# Reshaping a helical minibinder against a PTS sugar transporter subunit IIA

The starting design was a 77-residue minibinder that laid two helices across its target, PTS sugar transporter subunit IIA from an unclassified Catenovulum.

Target: MPISISQTIKSKVTNQPTQFKLSVMAPCNAKLQTLESHPLELVQAGILGPGVCFEPLGSQIFSPISGEVVYLPETCHQIRIKHPSGVLIHIEFGINTQTLMAHSFKRYVKANEVVKRGYLLFDYNLPLLNQRLDSTMSFMGIANLTENYQFSAFYHSVKAKQDVAFVIQTKV

Starting design: RRRRRRRDDRRRRARRRARILREFKRELAKAYKELRKNAGPDRRDDVRVEFIAFLYKLEQFEKWWLRMEKRMRERRE

The two are predicted to dock like this:
Amino acid sequence: MPISISQTIKSKVTNQPTQFKLSVMAPCNAKLQTLESHPLELVQAGILGPGVCFEPLGSQIFSPISGEVVYLPETCHQIRIKHPSGVLIHIEFGINTQTLMAHSFKRYVKANEVVKRGYLLFDYNLPLLNQRLDSTMSFMGIANLTENYQFSAFYHSVKAKQDVAFVIQTKV
Amino acid sequence: RRRRRRRDDRRRRARRRARILREFKRELAKAYKELRKNAGPDRRDDVRVEFIAFLYKLEQFEKWWLRMEKRMRERRE
Repeated sequence: MPISISQTIKSKVTNQPTQFKLSVMAPCNAKLQTLESHPLELVQAGILGPGVCFEPLGSQIFSPISGEVVYLPETCHQIRIKHPSGVLIHIEFGINTQTLMAHSFKRYVKANEVVKRGYLLFDYNLPLLNQRLDSTMSFMGIANLTENYQFSAFYHSVKAKQDVAFVIQTKV
Repeated sequence: RRRRRRRDDRRRRARRRARILREFKRELAKAYKELRKNAGPDRRDDVRVEFIAFLYKLEQFEKWWLRMEKRMRERRE
């Protein structure tokens, strides 16, 4: 029997000392927004976990954490990266972006590759995406956060590779 | 001429597939909100984990759907 996706998601953040803190970097230039700004009910409802939303202001997406790329479909509309601590970051890039069938996308990584924070994951033609998609609103969040950890974000403009998007840390 | 029509058909199928899956996800979000509300604080993580696991299975189904469309198109050629 293959291991179910449910078992993979149920993996908790790796057991850490009493204090744990991880800064998750902005993946592109953008203004960070709350989940309520996202057009999809799926994101607004919090199913994908806590996170930030954004419309890209740049044409490149950089890795927000160091870790393994555990999911990257050919259509580049999603990516999941797993940090050595066990934190699982999910990016939902744009809305219905898979309908572009990867047109204008260039990938710099493959699934199962280990990357460092700030590594270029893929780029695209931003004007074309803005023309072809109803929305480029994206989401980045934590798929496997538990009640033992808190999520803190600041909803303002950020620069890729420079600014922190949000922090995950042990509750006192 | 033939290539343009085939490109338009492919895009139309992709949009239809995306619309169907988005509609299904919308109903899933409604169900999640009701179940989470009724589950209480001790079970909220469990509810979310099951729903996100189902969403990941749906991702695999969409990939399968895309591959099947490619195979059917190639046979006609």

On helix 1, K25, A29, Y32 and K33 covered a patch formed by target E41, L42, A45 and I47. Helix 2 ran from D45, near target E147, past a salt bridge between E59 and target R80, to L66, which rested on target M101. All structures and changes in binding described here were computed, and none was checked by experiment.

## Helix 2 at the target's loops and strands

The first mutant was A18→D/R48→K. A18 had grazed target N96 and T99, while R48 lay against target I47 and G49 and hydrogen-bonded to the backbone of A143 and L145. The mutant's predicted grip was far looser, and the starting sequence remained the working design. No reliable pose emerged. Lysine keeps arginine's charge but not its spread of hydrogen-bond donors, which may have mattered, although the new aspartate could also have been responsible.

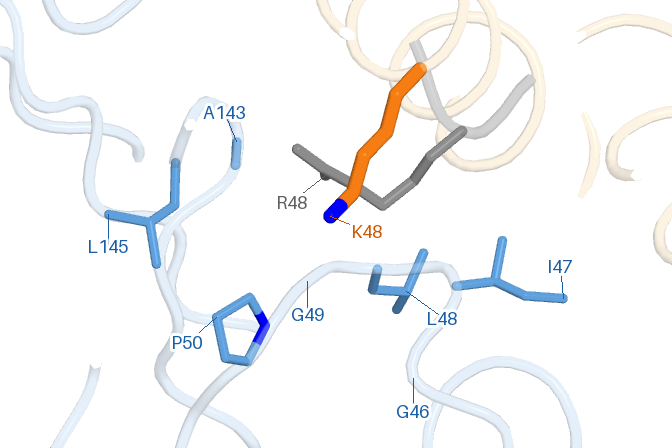
Binder R48→K beside target G46 through P50, A143 and L145, with the old side chain gray, the new one orange and target residues blue. Each close-up shows one of several predicted models, with close polar atoms joined by dashes; the text goes by what most predictions agree on, which may be fewer bonds.

In R15→L/E50→D/E59→Q, R15 had brushed target T99, E50 had no steady partner, and E59 had engaged target Y71, Q78 and R80. Recognition of the target was predicted to deteriorate, and the set was dropped. L15 settled on target T99, D50 stayed free, and Q59 hydrogen-bonded to target Q78 and R80. Trading a salt bridge for a neutral hydrogen bond was a plausible cost, though it was not tested alone.

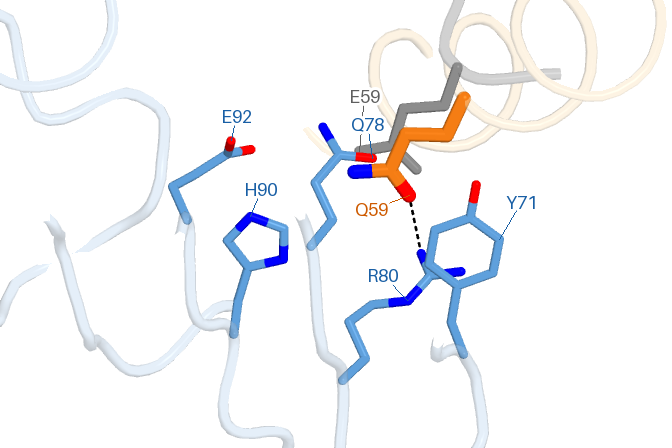
Binder E59→Q among target Y71, Q78, R80, H90 and E92.

D45→Y replaced an aspartate lying near the like charge of target E147. The modelled complex seemed far more loosely bound, so D45 stayed. The mutant could not be placed with confidence. Since removing the charge should have eased repulsion, the likelier problem was fitting a large ring beside this loop.

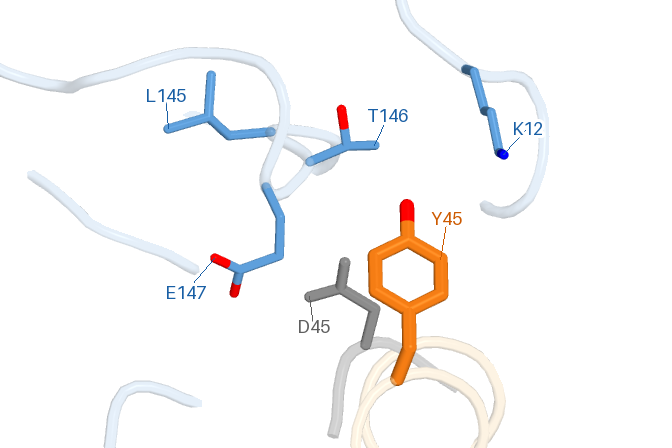
Binder D45→Y, overlaid on the earlier design's pose, near target K12, L145, T146 and E147.

## Nonpolar surfaces beneath helix 2

K63→V changed a lysine that had no lasting contact with the target. The prediction flagged a possible affinity gain, and this mutant became the working design. V63 packed against target P73, suggesting that a compact nonpolar side chain suited the proline ring better than a flexible charged one. Elsewhere, binder L55 shifted from target I47 to L48, and binder R11 no longer sat near the like charge of target R132.

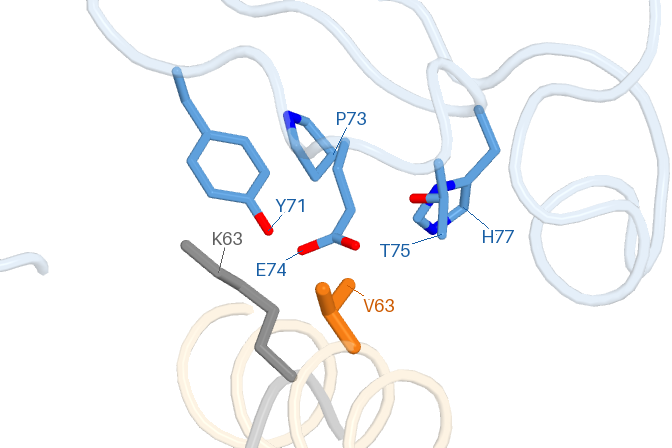
Binder K63→V with target Y71, P73, E74, T75 and H77.

L55→I altered a leucine resting on target L42 and L48. Computationally, this binder bound comparably to the working design, and L55 was retained. I55 kept only target L42, while binder F51 picked up target L42 and I47, perhaps offsetting the lost packing.

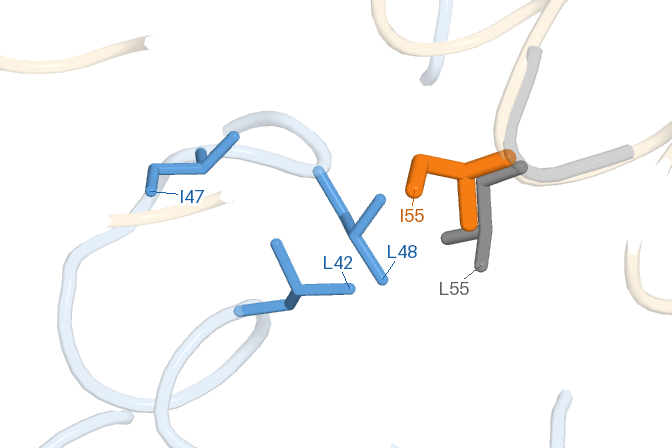
Binder L55→I beside target L42, I47 and L48.

I52→Q put an amide where isoleucine had touched target I9, I47, L48 and A143. The target was expected to be held about equally tightly, and the working design was left unchanged. Q52 still leaned on target I47 and hydrogen-bonded to the backbone of I47 and A143. Even a greasy patch can expose polar backbone groups, and these bonds may have paid for the reduced packing.

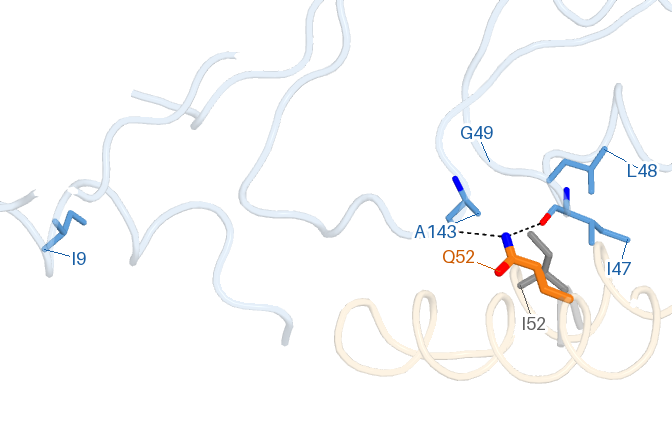
Binder I52→Q among target I9, I47, L48, G49 and A143.

## The flanks of the interface

In Q60→P/E62→A, Q60 had lain against target I5 and Y71, and E62 had hydrogen-bonded to target Q98. The computed grip was looser than the working design's, and neither substitution was kept. P60 still touched target Y71, but A62 had no steady partner. Either the missing hydrogen bond or proline's tendency to distort a helix could have accounted for the loss.

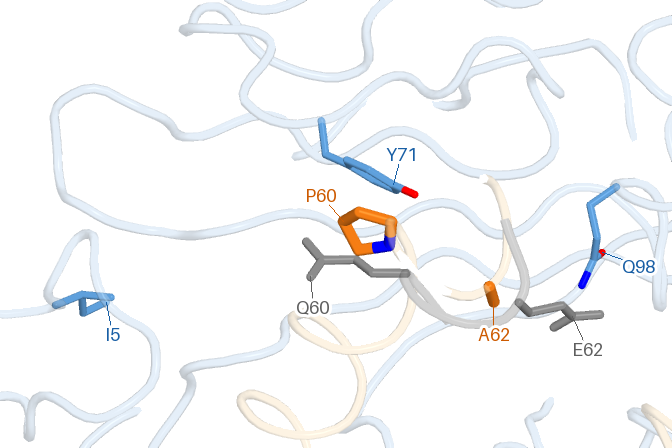
Binder Q60→P/E62→A with target I5, Y71 and Q98.

R26→K/Y32→A/V63→A involved both helices. R26 had rested on target E41, Y32 on target A45 and I47, and V63 on target P73. Predicted recognition deteriorated sharply, and the mutant was discarded. All three replacements only skimmed the target. The alanines were probably too short to cover the nonpolar surfaces beneath them, but no single substitution could be blamed.

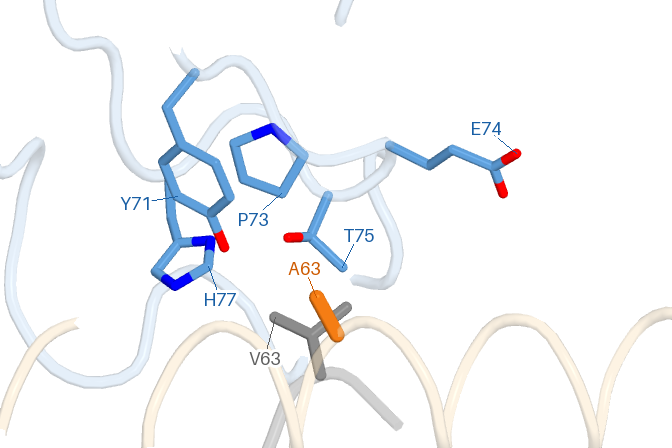
Binder V63→A near target Y71, P73, E74, T75 and H77.

Next came D45→H/A53→G/K57→F. In the working design, D45 hydrogen-bonded to the backbone of target E147, A53 lightly touched target I5, S6 and I9, and K57 grazed target I5. The complex seemed more loosely bound in the prediction, so the set was not adopted. H45 and G53 made only glancing contacts, while F57 reached target M1. The lost backbone bond, or a helix made more flexible by glycine, may have outweighed that new contact.

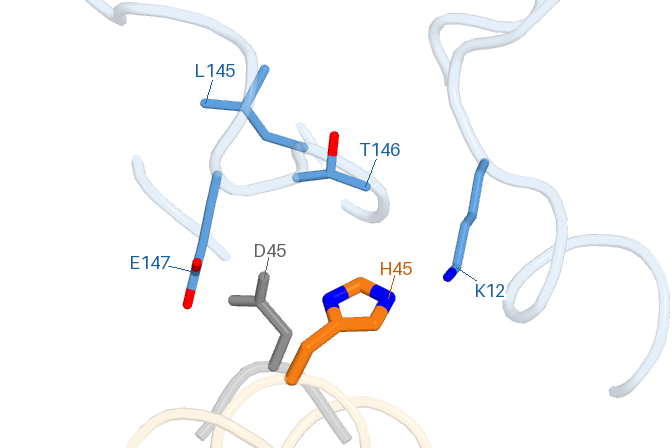
Binder D45→H beside target K12, L145, T146 and E147.

## The stretch from target E147 to R80

D45→N/F51→L/E59→V changed the aspartate bonded to target E147, a phenylalanine just reaching target I47, and the glutamate paired with target Q78 and R80. The calculation flagged a possible large affinity loss, and the working design stood. There was no dependable pose to inspect. Valine can make neither of glutamate's side-chain bonds, which made it a reasonable suspect among the three.

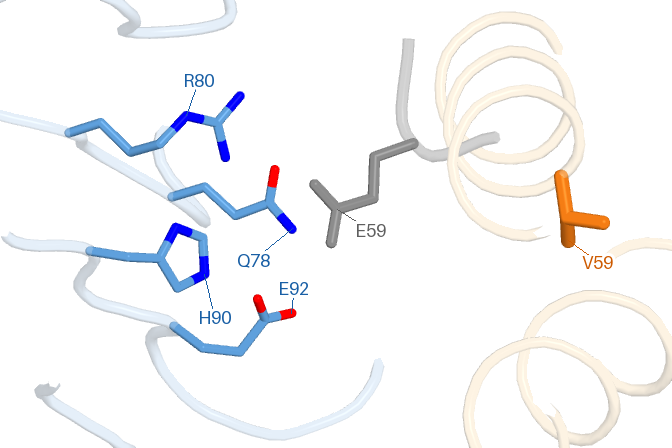
Binder E59→V, overlaid on the earlier design's pose, with target Q78, R80, H90 and E92.

D45→T/R48→M/E59→N replaced the same two acidic residues, along with the arginine that bonded to the backbone of target A143 and L145. Computationally, this binder compared very unfavorably with the working design and was set aside. Its position on the target was also uncertain. Methionine cannot donate arginine's hydrogen bonds, and asparagine is shorter than glutamate and uncharged, so several polar anchors probably went at once.

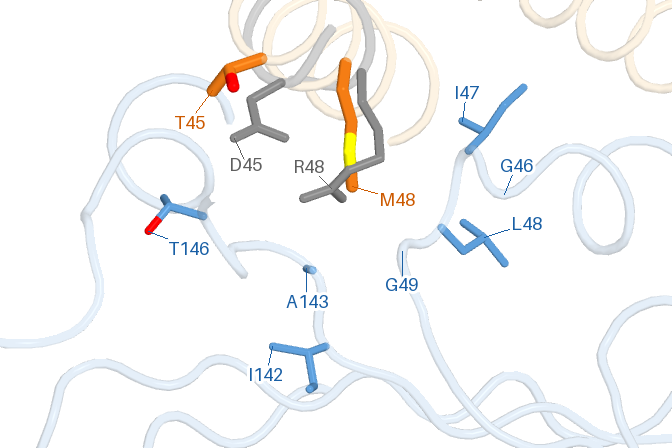
Binder R48→M/D45→T, overlaid on the earlier design's pose, near target G46 through G49, I142, A143 and T146.

In K25→M/F51→H/Y56→M, K25 had lain on target L42, F51 had brushed target I47, and Y56 had covered target I5, I9 and R80. The target was predicted to be held much more weakly, and the set was rejected. Yet M25 kept target L42, H51 packed against target I47, and M56 added target H90 to the tyrosine's partners. A salt bridge from binder E50 to target K10 disappeared, but the contacts did not explain so large a drop.

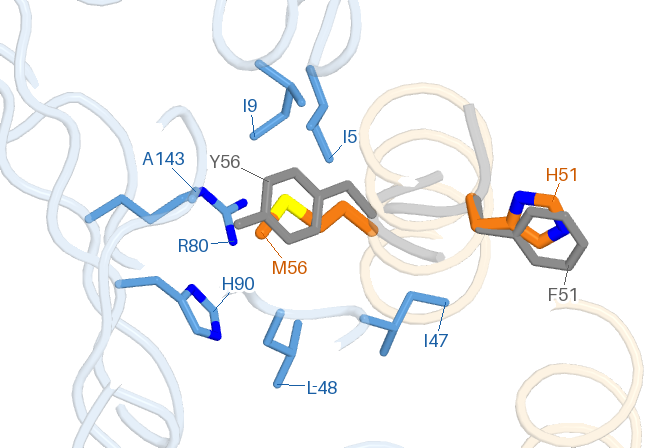
Binder Y56→M/F51→H with target I5, I9, I47, L48, R80, H90 and A143.

## Around target I47 and the neighboring loop

In A29→V/D42→E/I52→Q, A29 had sat on target E41 and L42, D42 had no regular partner, and I52 had touched target I9, I47, L48 and A143. The predicted grip was tighter, and all three substitutions entered the working design. V29 and Q52 kept their predecessors' partners, and binder E42 stayed free. Because I52→Q alone had made little difference, fuller packing by valine was a tempting explanation, but the contacts did not establish it.

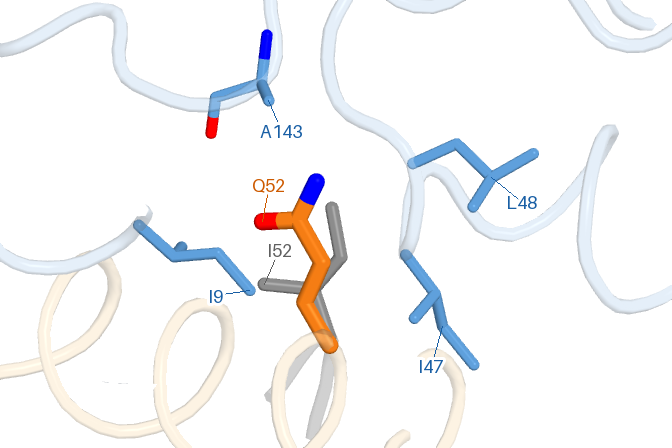
Binder I52→Q against target I9, I47, L48 and A143.

D45→S/F51→H followed. By then D45 only grazed target E147, and F51 still just reached target I47. Recognition was predicted to improve, and the pair was carried forward. S45 hydrogen-bonded to target E147 through both backbone and side chain, the backbone of binder R44 joined in, and H51 packed against target I47. A small, uncharged hydroxyl may have let the helix approach the acidic loop, although histidine's contribution could not be separated.

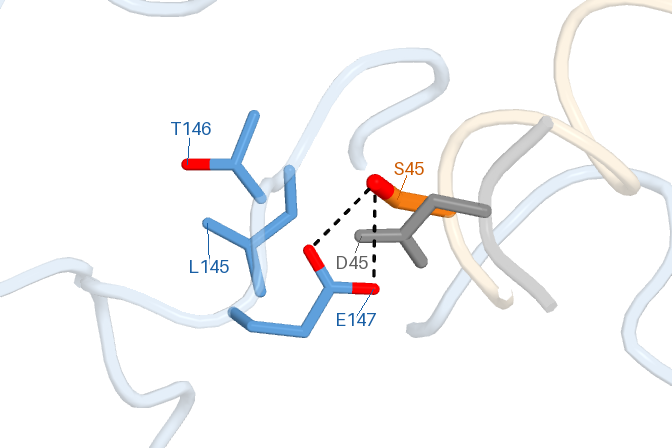
Binder D45→S beside target L145, T146 and E147.

## The surface around target R80

In R22→K/P41→E/Y56→M, R22 had no steady contact, P41 had skimmed target E147, and Y56 had rested on target R80. The modelled complex seemed about as tightly bound, and the working design was kept. Binder K22 and E41 gained no partners, while M56 touched target Y71, R80 and H90. Losses elsewhere, including binder V63's contact with target P73, may have cancelled any benefit. With Y56→M and F51→H each now tolerated in another setting, suspicion for their earlier loss fell on K25→M or on that particular combination.

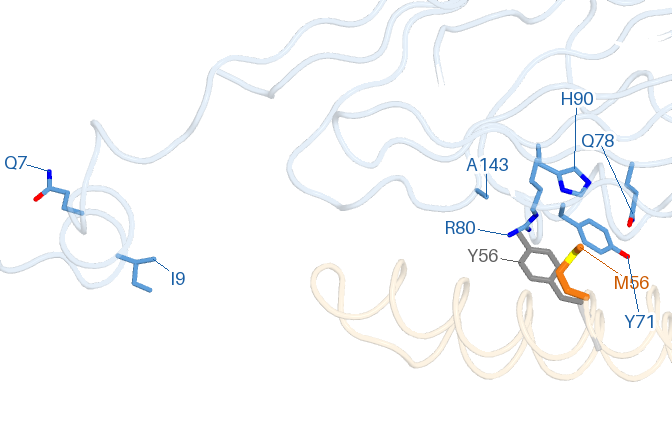
Binder Y56→M among target Q7, I9, Y71, Q78, R80, H90 and A143.

Y56→W/R67→I changed the tyrosine on target R80 and an arginine salt-bridged to target E74. The target was expected to be held about equally tightly, and the pair was not taken up. W56 spread over target I9, R80, L88, H90 and A143, while I67 touched target E74 without the charge pairing. Broader packing may have balanced the lost salt bridge.

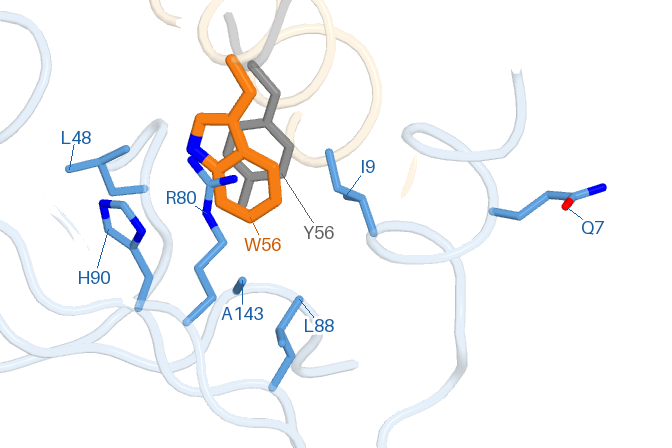
Binder Y56→W with target Q7, I9, L48, R80, L88, H90 and A143.

## The interface as a whole

The best design carried A29→V/D42→E/D45→S/F51→H/I52→Q/K63→V. It was predicted to bind far better than the start, with a confidently modelled interface.

Final design: RRRRRRRDDRRRRARRRARILREFKRELVKAYKELRKNAGPERRSDVRVEHQAFLYKLEQFEVWWLRMEKRMRERRE

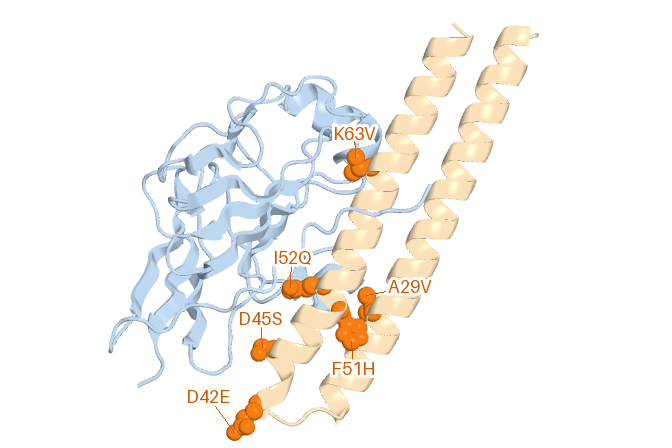
The whole final complex, with the target pale blue, the binder pale orange and side chains that differ from the start as orange spheres.

The predictions favored a binder that covered the target's nonpolar patches and met the polar groups between them. Binder L28, V29, Y32, H51 and L55 covered the region around target L42 and I47, and L66 lay on target M101. A compact nonpolar residue at binder position 63, facing target P73, gave the only gain traced to a single substitution.

For polar contacts, the favored binder kept arginine at 48 for the target backbone at A143 and L145, glutamate at 59 for target Q78 and R80, and glutamate at 62 for target Q98. Every mutant that changed one of these fared worse, though always alongside other substitutions. Serine at 45 suited target E147, whereas mutants with tyrosine, histidine, asparagine or threonine there all lost ground. Position 52 accepted isoleucine or glutamine, 55 accepted leucine or isoleucine, and 56 could take other large side chains in some combinations without a net gain.

The predictions argued against a bulky ring at 45 and, less directly, against stripping the polar anchors, shrinking positions 32 and 63 to alanine, or placing proline or glycine within helix 2.